User: The target is a rhodanese domain-containing protein from Chitinophaga.

Target sequence: MRITTTRLFGLAEIPAEEVRERLQQPDFYIYDNTPVSSYRRHHLPGATHLDPGDYSASDLAPDKAATLVFYCSDALCGAAPYAAKRARNMGFEHVYVMTAGISVWLRKGFPVESEIKSGAA

Starting minibinder sequence: QPFSDMSEERQKSIVSQLVSMFSSMKRRARRHGMSKEALWNEFRELANEFRLSDEEARKLFEKHYDQ

Computed backbone of the complex, before any changes:
Amino acid sequence: MRITTTRLFGLAEIPAEEVRERLQQPDFYIYDNTPVSSYRRHHLPGATHLDPGDYSASDLAPDKAATLVFYCSDALCGAAPYAAKRARNMGFEHVYVMTAGISVWLRKGFPVESEIKSGAA
Amino acid sequence: QPFSDMSEERQKSIVSQLVSMFSSMKRRARRHGMSKEALWNEFRELANEFRLSDEEARKLFEKHYDQ
Repeated sequence: MRITTTRLFGLAEIPAEEVRERLQQPDFYIYDNTPVSSYRRHHLPGATHLDPGDYSASDLAPDKAATLVFYCSDALCGAAPYAAKRARNMGFEHVYVMTAGISVWLRKGFPVESEIKSGAA
Repeated sequence: QPFSDMSEERQKSIVSQLVSMFSSMKRRARRHGMSKEALWNEFRELANEFRLSDEEARKLFEKHYDQ
């Protein structure tokens, strides 16, 4: 039996397709737990970068009833499950992990944002 | 299933994940001046979620604490 880190931590999962459908919904917050250099090259539209072990509750949605989605690179990455578990311990009620990660998102051709300006940094 | 009973491939994946998470935890610990003992307690709880024993967790903690 294969168990993802998300399932091992007892966390809810959300498919990439559902996140894509909900990108513009109010009270729907997306947090990117990839390295900051990766985030700058590409991330889900509207996603905020968070260091999985170094963010605080004030970095998250102001309403504990908001829906929070965490993701990192792929299904083997533990950063997003760890970040999500911390958010649950902070009292957020609706915490999900997009376990497929940005790798599947990109493979499906879904839209991304980038903070990389022309050429060199 | 205890960590020691998992396949070698799964054990390596878990260790890699734990080391990465530990790096993030150490950044927070330095920012807030956390003691080594406080950091150990946080790391131990995380490692136990991956089914490591306290002994296995302590070994990994000491190996990577100064890195």

Advisor: All structures and outcomes discussed here are a model's predictions, plausible but untested by experiment.

User: What does M21R do in the binder's first helix?

Advisor: It ranks about level with the start, which stays in place. Met21 lies against the target's Gly78 and Tyr82, whereas Arg21 meets the target's Pro52 and Ala79 and hydrogen-bonds to its Asn33 backbone. The binder shifts, making new contacts through its second helix and losing some through its first, changes that may offset each other.

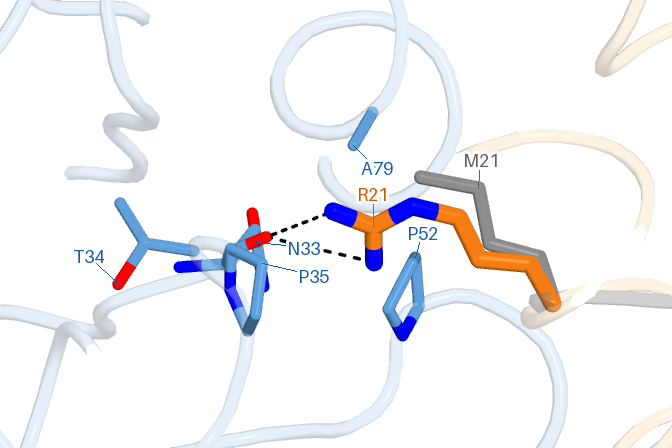
M21R near target Asn33, Pro52 and Ala79, with the old binder overlaid on the new pose, the old side chain gray, the new one orange and target residues blue. Each close-up shows one of several predicted models, with close polar atoms joined by dashes; the description keeps to bonds found in a majority of the models.

User: What about R10E with R31E?

Advisor: That variant ranks lower. Binder Arg10 only grazes target Ile3, while binder Arg31 forms a salt bridge with target Asp54. The variant has no reliable predicted placement. A glutamate facing Asp54 could be repelled, but neither edit is isolated here.

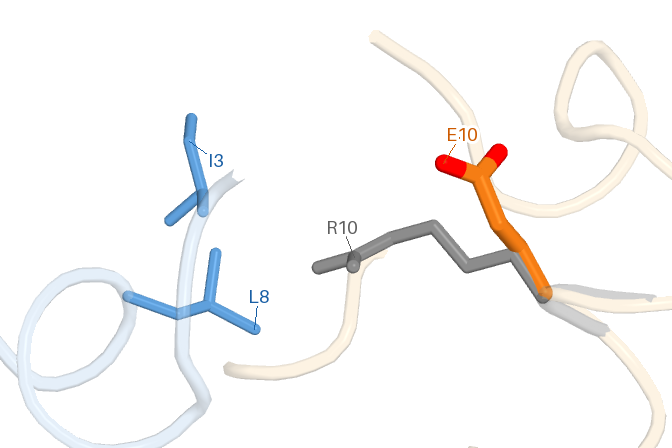
R10E beside target Ile3 and Leu8, with the variant overlaid on the earlier pose.

User: And R10H alone?

Advisor: The ranking hardly moves, so the edit is not kept. His10 brushes target Arg2 instead of Ile3, suggesting that this arginine contributes little at the edge of the site.

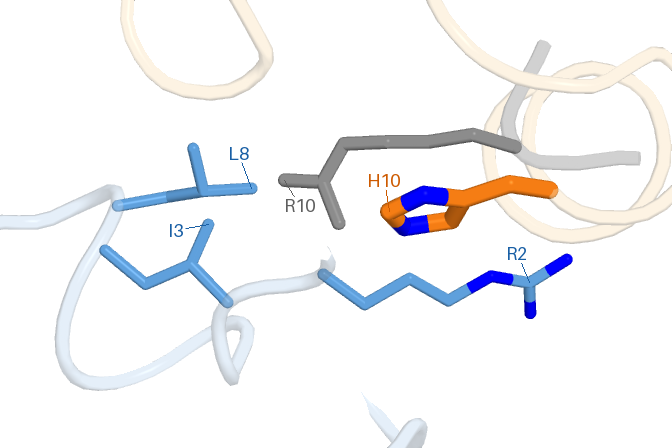
R10H near target Arg2, Ile3 and Leu8.

User: How does Q17F with S24F fare?

Advisor: It ranks lower. In the first helix, Gln17 hydrogen-bonds to the target's Thr5 and Gly78 backbone, and binder Ser24 to the target's Asp51 and Gly53 backbone. The new pose is uncertain, but phenylalanine side chains cannot make those bonds, and their bulk may fit poorly against the target's loops.

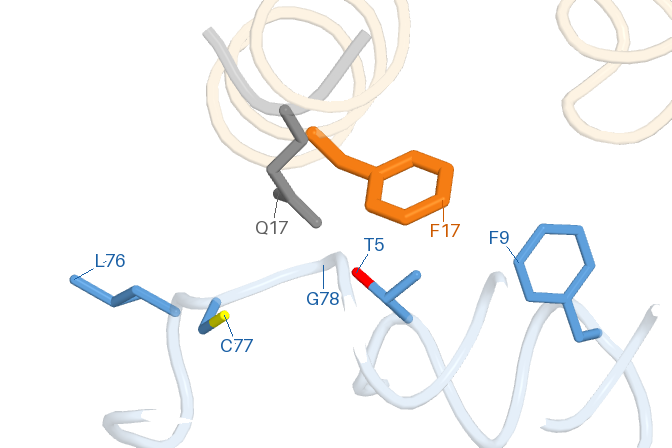
Q17F with target Thr5, Phe9, Leu76, Cys77 and Gly78.

User: What happens with M21L and R28V together?

Advisor: This pair ranks far lower. It alters the binder's contact with target Gly78 and Tyr82 at position 21 and removes binder Arg28, which lies along target Gly53 and Asp54 and hydrogen-bonds to the Gly53 backbone. Valine lacks that reach and bonding ability, a possible cause, though the model offers no dependable pose to check.

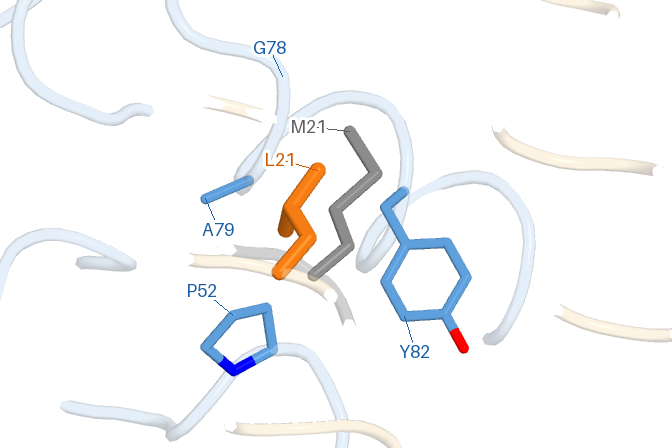
M21L among target Pro52, Gly78, Ala79 and Tyr82.

User: And S24E with E49F?

Advisor: The variant ranks much lower. Binder Ser24 bonds to target Asp51, while Glu49, in the binder's second helix, touches target Phe9 and pairs with target Lys85. The new contacts cannot be predicted with confidence. Glu24 might repel Asp51, but its effect cannot be separated from that of Phe49.

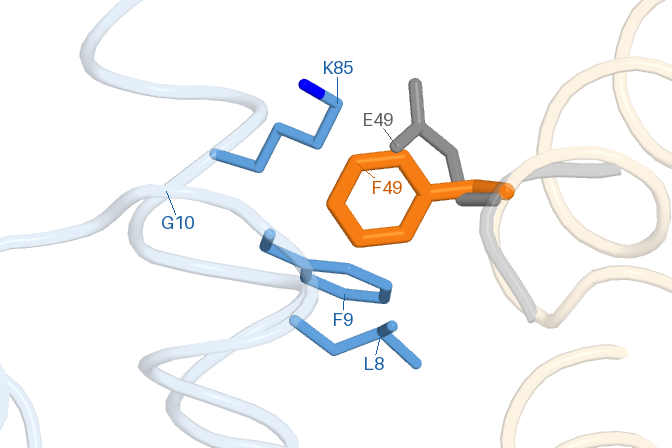
E49F near target Leu8, Phe9 and Lys85, with the variant overlaid on the earlier pose.

User: What does R10E do alongside Q17L?

Advisor: Together they rank lower. Binder Arg10 has only a glancing contact to lose, whereas the amide of binder Gln17 bonds to target Thr5 and Gly78. Leucine is similar in size but nonpolar, which may matter, although the pose is unresolved and either edit could be responsible.

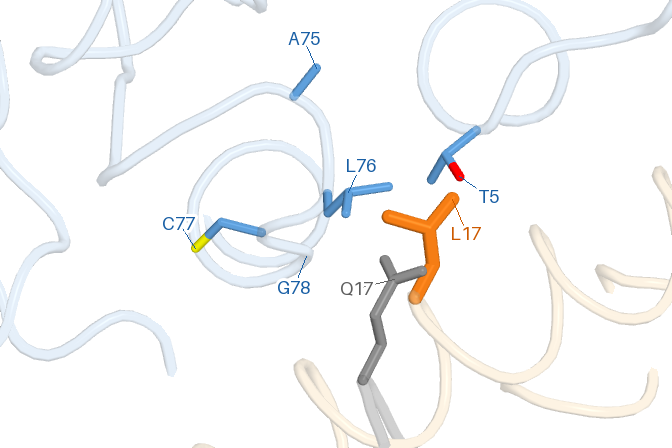
Q17L beside target Thr5, Leu76, Cys77 and Gly78.

User: How about R31L with F50H?

Advisor: It ranks lower than the start, still the best design so far. Leucine cannot reproduce binder Arg31's salt bridge to target Asp54, and histidine is more polar than binder Phe50, which rests on target Thr5, Leu8 and Phe9. Either change could hurt, and no trustworthy pose emerges.

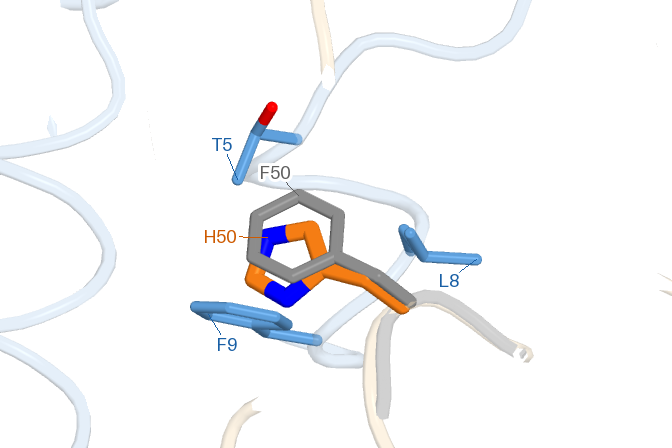
F50H near target Thr5, Leu8 and Phe9, with the variant overlaid on the earlier pose.

User: What does E49K do?

Advisor: It ranks far higher and becomes the best design so far. Lys49 keeps the contact with target Phe9 but gives up Glu49's salt bridge to target Lys85. Elsewhere, binder Gln17 gains a hydrogen bond to the backbone of target Leu76. These contacts do not readily explain so large a gain, but they show that a modelled salt bridge is not always worth keeping.

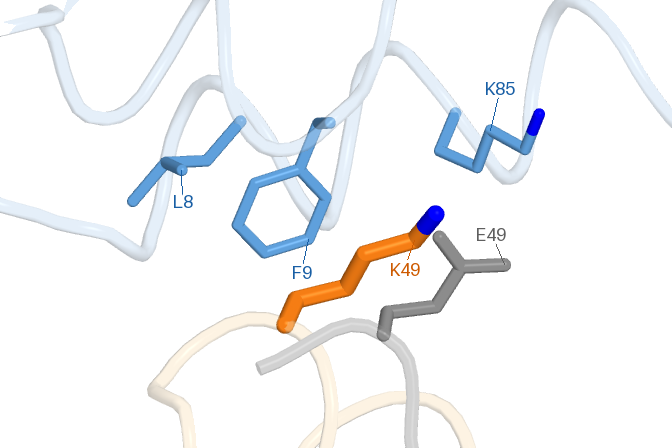
E49K with target Leu8, Phe9 and Lys85.

User: With Lys49 carried forward, what about R27L?

Advisor: The design ranks far lower. In the best design so far, Arg27 reaches from the first helix to form salt bridges with target Asp51 and Asp54. With leucine, the model cannot settle on a placement. As this is a lone edit, it suggests that positive charge facing this acidic loop matters.

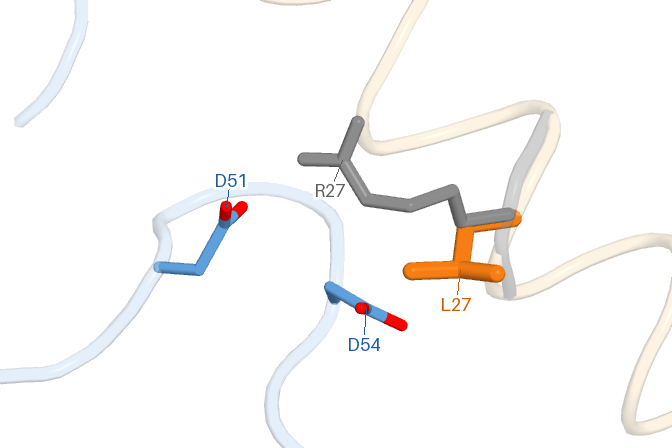
R27L beside target Asp51 and Asp54, with the variant overlaid on the earlier pose.

User: And M21L combined with K59E?

Advisor: That ranks higher, and both edits are carried forward. Leu21 retains methionine's contact with target Tyr82 and trades target Gly78 for Pro52 and Ala79, nonpolar neighbours that suit leucine. Binder Ser24 also gains hydrogen bonds to the backbone of target Gly53 and Asp54. Position 59, in the binder's third helix, has no lasting contact before or after, so Leu21 is the likelier contributor, though this is unproven. The result also casts suspicion on R28V in the earlier pairing.

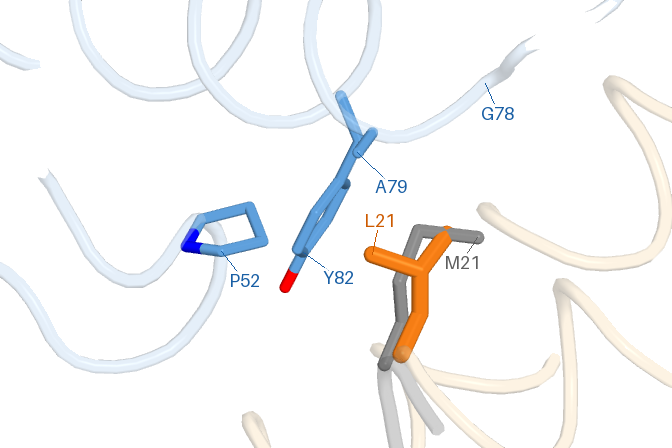
M21L with target Pro52, Gly78, Ala79 and Tyr82.

User: What is the effect of Q17V?

Advisor: It ranks far lower than the best design so far. Gln17 hydrogen-bonds to the backbone of target Leu76 and Gly78 and touches Cys77 between them. Val17 merely rests against Gly78. Those backbone bonds appear important, consistent with the variants carrying leucine or phenylalanine here.

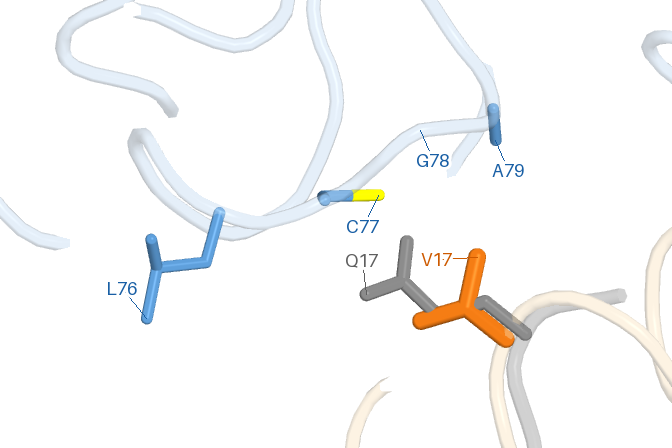
Q17V near target Leu76, Cys77, Gly78 and Ala79.

User: How do S24Q and R28M fare together?

Advisor: They rank much lower. Gln24 spreads along the target loop from Asp51 to Asp54 and still bonds to the Gly53 backbone, but loses serine's bonds to Asp51 and Asp54. Met28 touches only target Asp54, without arginine's hydrogen bonds to the loop and to target Tyr82. Binder Arg27 also loses its salt bridge to target Asp51. Damage to this polar network probably outweighs any relief from removing binder Arg28's charge near target Arg86.

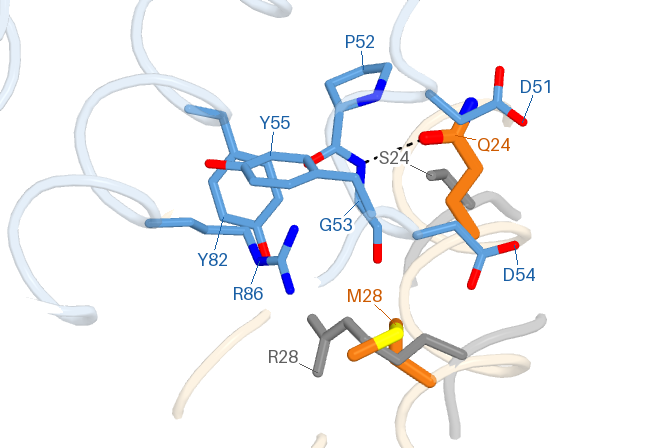
S24Q and R28M with target Asp51, Gly53, Asp54, Tyr82 and Arg86.

User: What about F50R?

Advisor: This variant ranks far lower. Phe50, in the second helix, sits against target Thr5, Phe9 and Gly78. Arg50 keeps only Thr5 of these and adds a hydrogen bond to the target's Leu76 backbone, apparently a poor exchange for the ring's nonpolar packing.

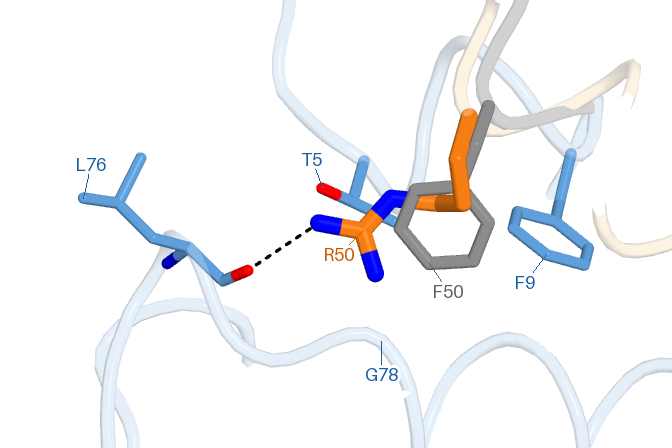
F50R among target Thr5, Phe9, Leu76 and Gly78.

User: And H32E?

Advisor: It ranks higher, giving a new best design so far. Neither histidine nor glutamate at this first-helix position touches the target consistently, so contacts do not explain the gain. An effect on the binder's own charge balance, beside its run of arginines, is only a guess.

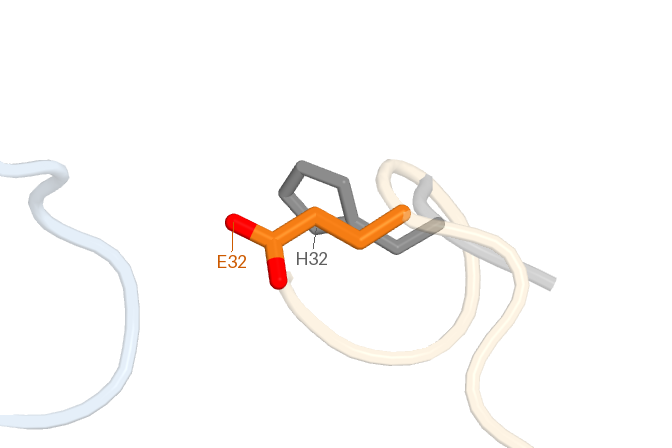
H32E on the binder, with no target residue close enough to be drawn.

User: What does M25I change?

Advisor: The ranking is essentially unchanged, and methionine stays. Both side chains reach from the first helix to target Tyr82, so either nonpolar shape seems adequate against that ring.

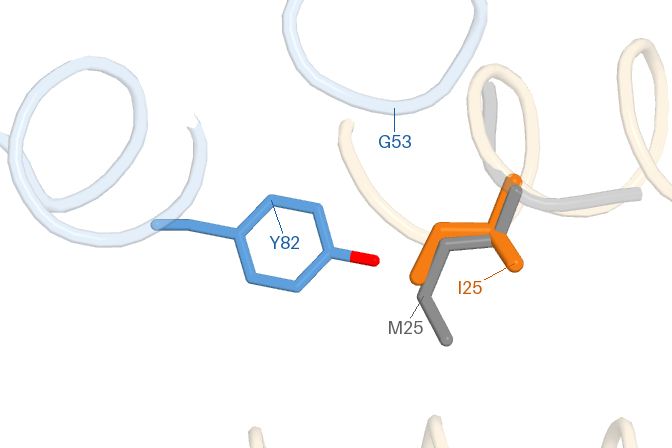
M25I near target Gly53 and Tyr82.

User: Which design is best overall?

Advisor: The one carrying M21L, H32E, E49K and K59E. It ranks far higher than the start, and its interface is predicted with confidence.

Its sequence: QPFSDMSEERQKSIVSQLVSLFSSMKRRARREGMSKEALWNEFRELANKFRLSDEEARELFEKHYDQ

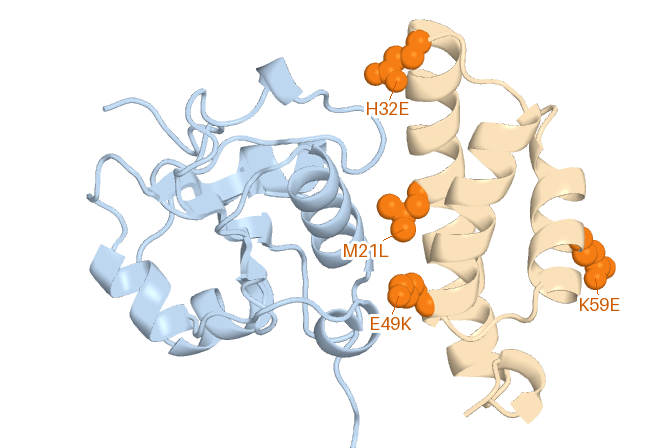
The whole final complex, with the target pale blue, the binder pale orange and side chains that differ from the start as orange spheres.

User: What does this target want from a binder?

Advisor: The predictions favor a polar, positively charged face against the target's Asp51 to Asp54 loop. On the binder, that means a small hydrogen-bonding serine at 24 and arginines at 27, 28 and 31. The evidence is clearest for Arg27, since the others change only in paired edits. They also favor binder Gln17, whose amide bonds to the backbone of target Leu76 and Gly78.

Nonpolar packing completes the modelled interface: binder Leu21 meets target Pro52 and Ala79, methionine or isoleucine at 25 meets target Tyr82, and binder Phe50 meets target Thr5 and Gly78. Binder Leu46, never varied, lies on target Phe9 and Tyr82. Lysine is strongly preferred over glutamate at binder position 49, and glutamate over histidine at 32, for reasons the contacts leave open.

For predicted binding, avoid nonpolar replacements for the binder's Gln17 or loop-facing arginines, bulky or acidic side chains at 24, an acid at 31, and polar or charged substitutes for Phe50.